Student: The target is a holin, with this sequence: MSRSKKQMDLKDWAIKVGIRTVRTFIQAFLGILTASGTGMVEMDVLTNALVAGAVAAVTALQNGLEEWTPTNKG

The starting binder is this nanobody: QVQLQESGGGLVQPGGSLRLSCAASGSITIFNVVGWYRQAPGKQREPVAISPTAATLLYAEPVKGRFTISRDNAQNKVYLQMNSLKPEDTAVYYCWLFDILAPELSWGQGTQVTVSS

The predicted pose of the binder on its target:
């Protein structure tokens, strides 16, 4: 069946990738806070959770960019 | 680097309320986590409230049910509504902002909150 595929323009893709990036941050951040057992008790725990969440989010963003963006990688 | 400026602190009686504001020099986006921490004299800094998104809100146990964090991304402001204040809430309160995409934590100079009879 050759139905016209919904064309994803750059704006739609950027919104989708941005939302996924934020969601990945939240999932990793909350996971680390929960696993620490101390939650929001100490600034060091909070800081580590923020950084770890950001690393996870940036990794997900990088993978999404490579998947969609066909720019010359060479 | 985003610059942050807190305001709204002051002297209040136990049971009273205050609303703290934090003005950001740049845009607050969906890639920014915002929050508040506090430091009382002779104590370590402790987190108070975090807003990873406008809809996801986290609070330290001593302030749950009494404090509410919010943000207005259109006006680049972060708020902390403090109700049912207690003497142990006396501290300097700091607004902070974390950028998910360029992992950096920024904070302001703080605003003093004093809860005393």
């Amino acid at each position: 069946m050759s139905r016209s595929k919904k064309q994803m323009d750059l704006k739609d893709w950027a919104i989708k990738v941005g939302i996924r990036t934020v969601r990945t941050f939240i999932q990793a951040f909350l996971g680390i806070l929960t696993a620490s057992g101390t939650g929001m008790v100490e600034m060091d725990v909070l800081t580590n959770a923020l950084v770890a969440g950001a690393v996870a989010a940036v990794t997900a963003l990088q993978n999404g960019l490579e998947e969609w963006t066909p720019t010359n990688k060479g | 680097q985003v610059q942050l400026q807190e305001s709204g602190g002051g002297l209040v009686q136990p049971g009273g309320s205050l609303r703290l504001s934090c003005a950001a020099s740049g845009s607050i986006t969906i890639f920014n986590v915002v929050g508040w921490y506090r430091q009382a004299p002779g104590k370590q800094r402790e987190p108070v409230a975090i807003s990873p998104t406008a809809a996801t809100l986290l609070y330290a146990e001593p302030v749950k049910g009494r404090f509410t964090i919010s943000r207005d991304n259109a006006q680049n402001k972060v708020y902390l509504q403090m109700n049912s204040l207690k003497p142990e809430d006396t501290a300097v309160y700091y607004c902070w902002l974390f950028d998910i995409l360029a992992p950096e934590l920024s904070w302001g100079q703080g605003t003093q909150v004093t809860v005393s009879s």

How does it sit?

Tutor: Mostly against hydrophobic side chains on the target's helices. Numbering sequentially along each chain, the binder's CDR1 covers target G18, V22 and F25, its CDR2 reaches I26, F29 and L30, and its CDR3 meets F25, L50 and A54. Framework residues Y37 and P47 lie against the target's M40 to L46 stretch. Every structure and outcome here reflects a prediction model's view of the interface, not a laboratory measurement.

Student: The first mutant pairs I50G with L105Y. Binder I50 in CDR2 rests on target F29, M40 and L46, while L105 in CDR3 grazes target L50. Would the pair strengthen the grip?

Tutor: No, the predicted grip is far weaker, with no reliable pose. Glycine may leave a hydrophobic hollow, but the tyrosine could also be responsible.

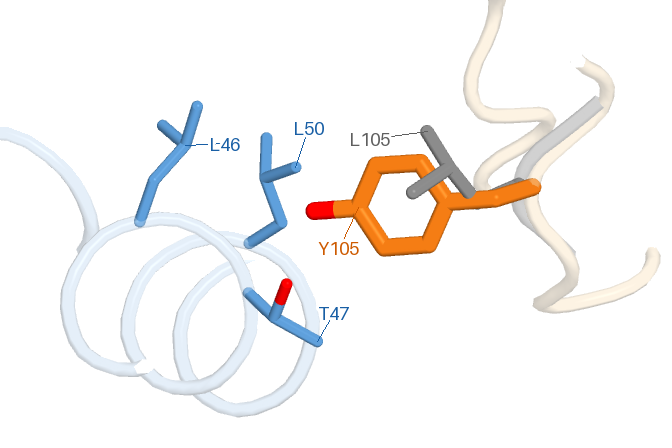
L105Y overlaid on the earlier pose near target L46, T47 and L50, with the old side chain gray, the new one orange and target residues blue. Each close-up shows one of several predicted models, with close polar atoms joined by dashes; the discussion ignores those that don't recur across predictions.

Student: Is I50L alone, against that same patch, favourable or unfavourable?

Tutor: Favourable in the prediction, and it becomes the incumbent, the best design so far. The leucine keeps only target F29, so the contacts don't explain the gain.

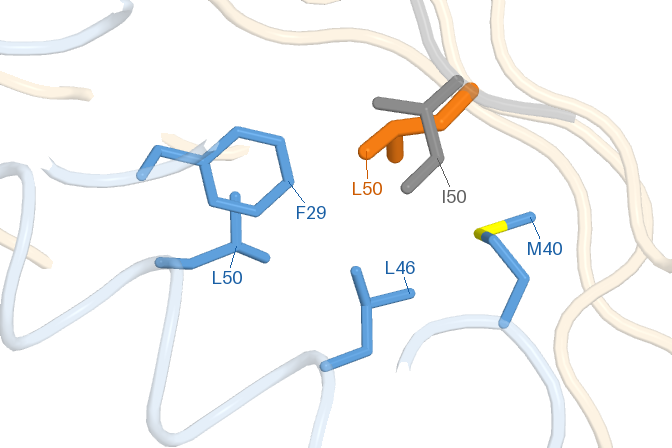
I50L beside target F29, M40, L46 and L50.

Student: In CDR2, P52 brushes target F25, I26 and F29, and Y59 brushes M40. How would P52A with Y59F fare against the incumbent?

Tutor: Likely better, and both are carried forward. A52 skims I26 and F59 still skims M40. Elsewhere, binder L50 gains target L46, and framework R45 meets M43 and forms a salt bridge with D44. The binder may settle differently, though neither substitution can be credited alone.

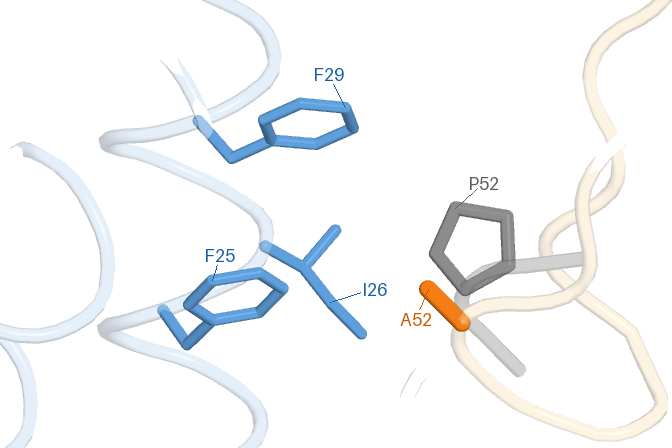
P52A beside target F25, I26 and F29.

Student: F98 in CDR3 nestles among target F25, L50, V51 and A54. Would F98Y tighten the hold?

Tutor: No, predicted binding is far weaker, and the model cannot place the binder confidently. Tyrosine adds only a hydroxyl, which probably finds neither room nor a hydrogen-bond partner among these nonpolar residues.

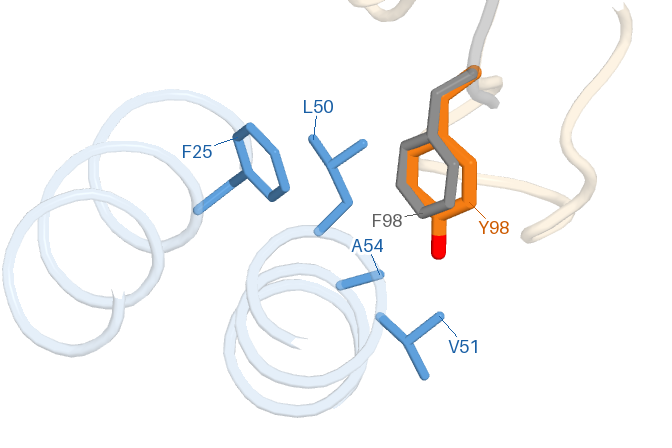
F98Y overlaid on the earlier pose among target F25, L50, V51 and A54.

Student: T56 in CDR2 lightly touches target I26, as F59 does M40. Are T56Y and F59Y together favourable?

Tutor: They look neutral, so the incumbent stays. Y59 still grazes M40. Y56 rests on target L30 while binder L58 loses it, perhaps an even trade.

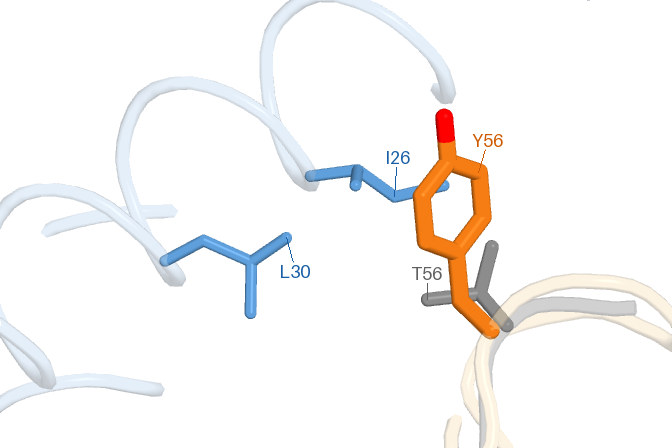
T56Y beside target I26 and L30.

Student: V33 in CDR1 contacts target F25 and L50, and L58 in CDR2 contacts F29, L30 and M40. How would V33I with L58M fare?

Tutor: Likely far worse. I33 keeps its partners, and M58 exchanges target F29 for L33. Crowding at 33 or losing that ring could matter, but the contacts hardly explain so large a drop.

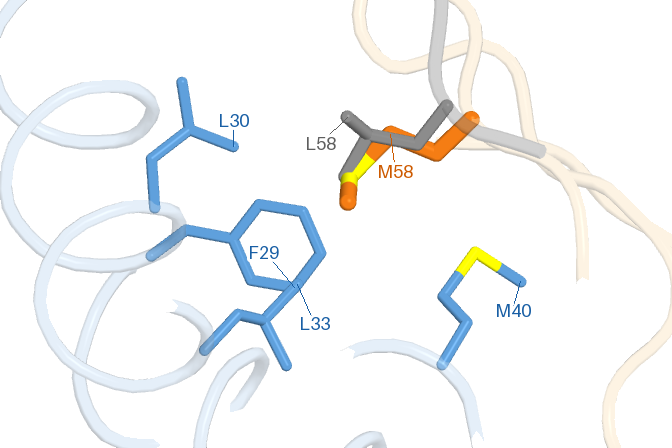
L58M beside target F29, L30, L33 and M40.

Student: Would I30S with F59W improve the grip? I30 in CDR1 leans on target V22, and F59 is at the edge of M40.

Tutor: No, the modelled grip is far weaker and the pose uncertain. Serine may give up hydrophobic cover of V22, or tryptophan may be too bulky.

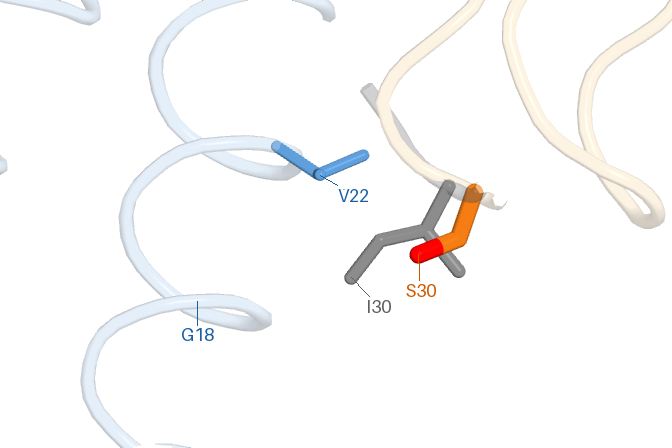
I30S overlaid on the earlier pose near target G18 and V22.

Student: L105 just reaches target M43, T47 and L50. Is L105R favourable or unfavourable?

Tutor: Strongly unfavourable in the prediction, with no settled pose. Arginine probably pays for bringing a charge onto an uncharged, largely oily surface.

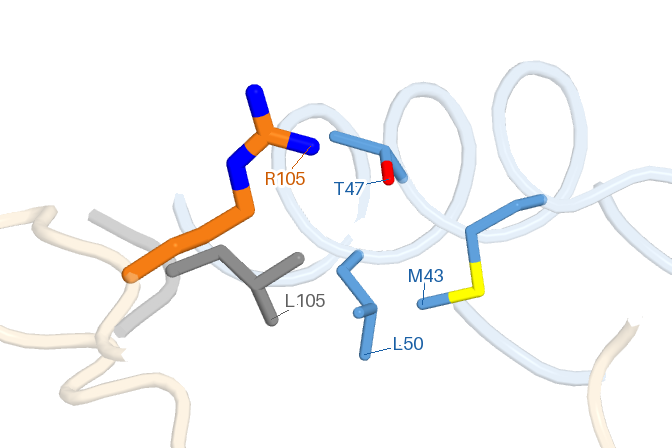
L105R overlaid on the earlier pose near target M43, T47 and L50.

Student: How would F59L with F98I compare? F59 skims target M40, and F98 sits among F25, L50, V51 and A54.

Tutor: Likely far worse, without a dependable pose. Both replacements remain hydrophobic, so ring shape or size may matter, though at which position is unresolved.

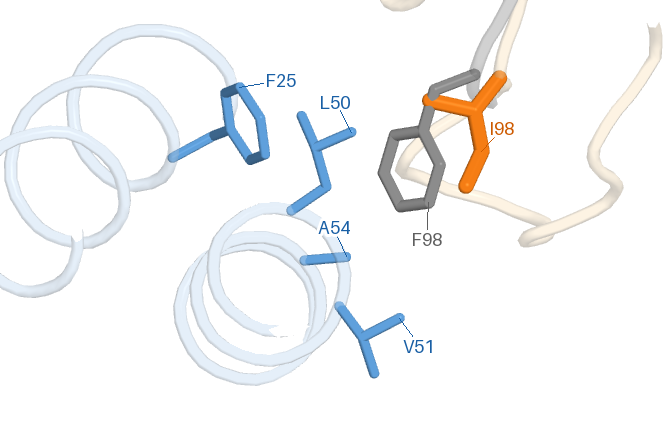
F98I overlaid on the earlier pose among target F25, L50, V51 and A54.

Student: Would I30N with F98Y bind more strongly, changing the residues on target V22 and in the F25 and L50 patch?

Tutor: No, predicted binding falls sharply and the placement is unreliable. F98Y does that alone, so this says little about asparagine at 30.

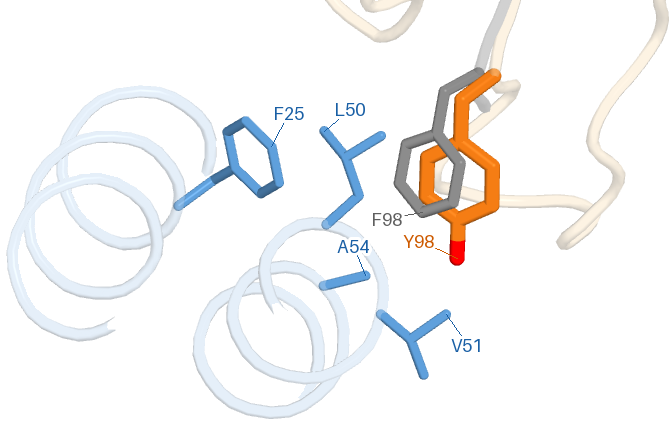
F98Y overlaid on the earlier pose, with target F25, L50, V51 and A54.

Student: F31 in CDR1 covers target G18, T21 and V22, and A52 grazes I26. Is F31Y with A52M favourable?

Tutor: It is computed to be very unfavourable, and no convincing pose emerges. A hydroxyl against the helix or a long methionine in alanine's space could each disturb the fit.

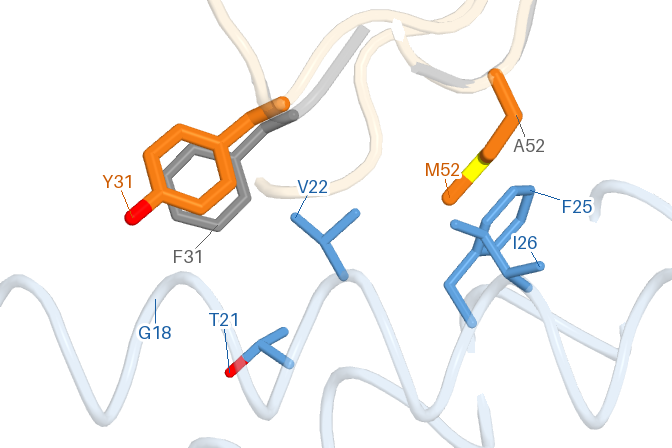
F31Y and A52M overlaid on the earlier pose near target G18, T21, V22, F25 and I26.

Student: How would T56V fare, given the threonine's light contact with target I26?

Tutor: Likely on par, and it isn't kept. Swapping hydroxyl for methyl lets V56 rest on I26, but binder L58 loses target F29, possibly cancelling any benefit.

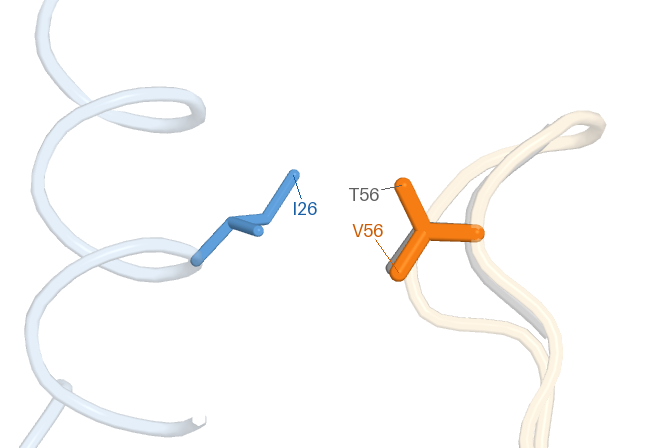
T56V beside target I26.

Student: L58 lies across target F29, L30 and M40. Would L58W strengthen binding?

Tutor: No, the model expects much weaker binding. W58 rests on target V41 instead. Binder R45 loses M43 and its salt bridge to D44, and P47 loses M40. The large ring seems to dislodge the neighbouring framework contacts.

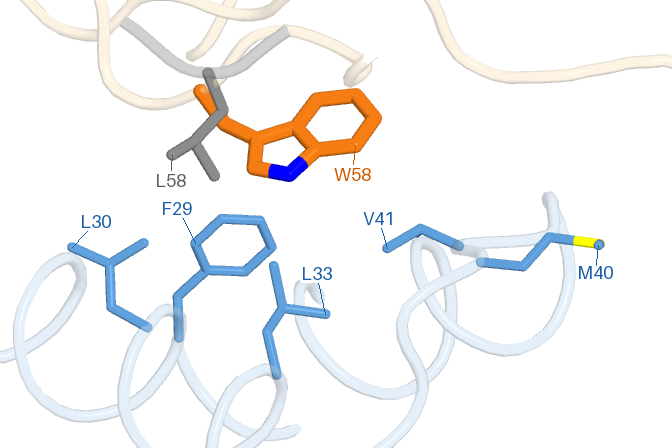
L58W with target F29, L30, L33, M40 and V41.

Student: In CDR3, W96 contacts target M43 and L50, and I100 contacts F25 and A54. Is W96L with I100T favourable or unfavourable?

Tutor: Predicted to be heavily unfavourable, leaving the pose in doubt. Both shed nonpolar surface, a plausible cause, but their shares can't be separated.

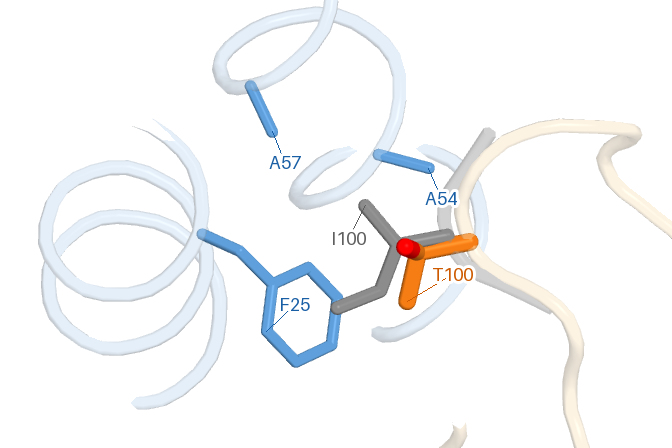
I100T overlaid on the earlier pose near target F25, A54 and A57.

Student: And how would I100F compare, starting from those F25 and A54 contacts?

Tutor: Likely level, so the incumbent remains. The ring adds target V22 and A57, and binder L101 gains L61, while binder L58 loses F29. There seems to be room, but extra contact need not mean a gain.

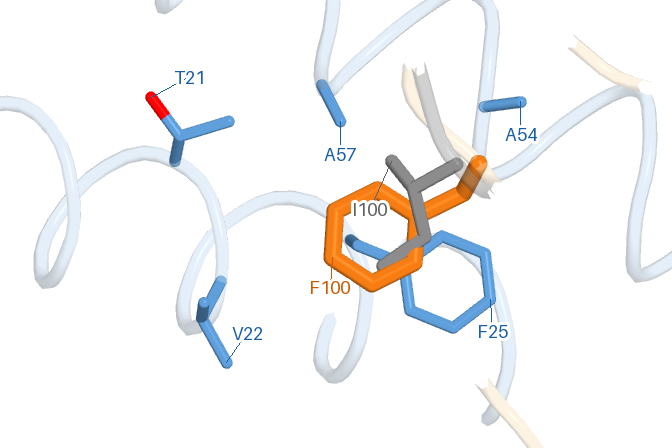
I100F beside target T21, V22, F25, A54 and A57.

Student: Binder L50 sits on target F29, M40 and L46, and L101 in CDR3 brushes T21 and L61. Would L50V with L101Q firm up the grip?

Tutor: No, the expected grip is far weaker, with no trustworthy pose. Valine may be too short for its patch, though the polar glutamine may contribute.

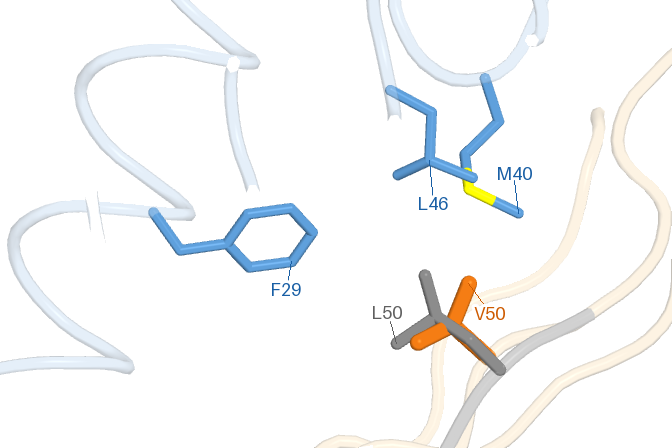
L50V overlaid on the earlier pose near target F29, M40 and L46.

Student: Is L105F favourable, where the leucine only skims target M43, T47 and L50?

Tutor: Favourable by prediction, and it becomes the incumbent. F105 lies against target T47, L50 and V51, and framework W107 gains M43, although binder F31 loses T21. The uncharged ring probably fills space that leucine leaves open.

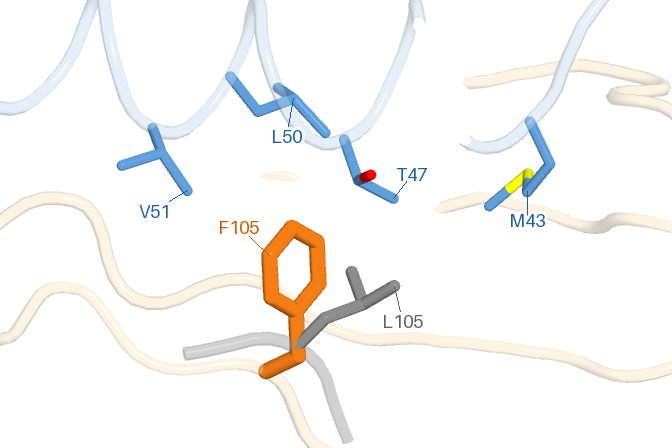
L105F beside target M43, T47, L50 and V51.

Student: With F105 on target T47, L50 and V51, how would F105W fare?

Tutor: Likely worse. W105 keeps T47 and L50 but misses V51. Binder W96 and W107 lose M43, and I100 loses A54, while binder F31 and L50 regain T21 and M40 respectively. The bigger ring may push CDR3 out of place.

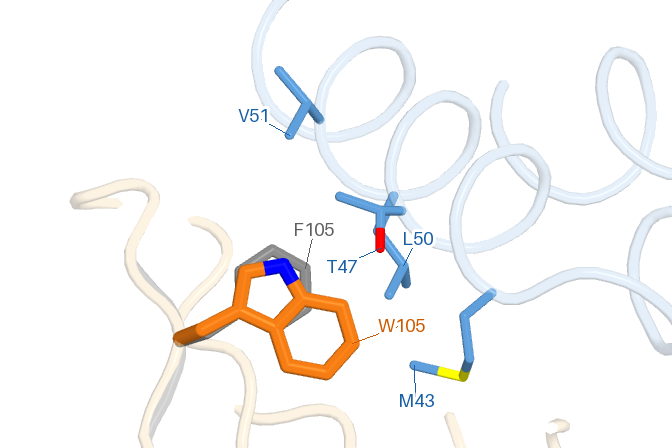
F105W beside target M43, T47, L50 and V51.

Student: Which design is best overall?

Tutor: The one carrying I50L, P52A, Y59F and L105F, predicted to bind far better than the start, with a confidently modelled interface. Its sequence is: QVQLQESGGGLVQPGGSLRLSCAASGSITIFNVVGWYRQAPGKQREPVALSATAATLLFAEPVKGRFTISRDNAQNKVYLQMNSLKPEDTAVYYCWLFDILAPEFSWGQGTQVTVSS

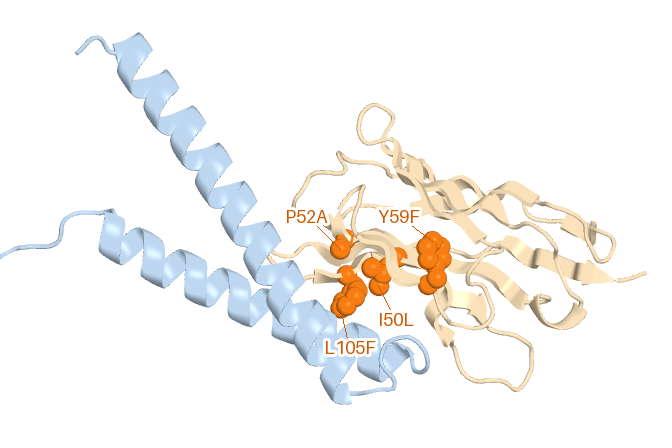
The final complex, with the target pale blue, the binder pale orange and side chains that differ from the start as orange spheres.

Student: So what does this target want from a binder?

Tutor: The predictions favor well-fitted nonpolar side chains. Phenylalanines at binder 98 and 105 cover the helix bearing target L50 and V51, helped by W96 and by isoleucine or phenylalanine at 100. Leucines at binder 50 and 58 suit the patch around target F29, while I30 and F31 cover V22. The framework holds the region around target M43, with R45 pairing with D44. A52 and F59 are favored as a pair, and position 56 appears tolerant.

The predictions argue against a hydroxyl at 98, arginine at 105, and tryptophan at 58 or 105. Smaller or more polar residues at 30, 50, 96 and 100 also look risky, though that evidence comes only from paired substitutions.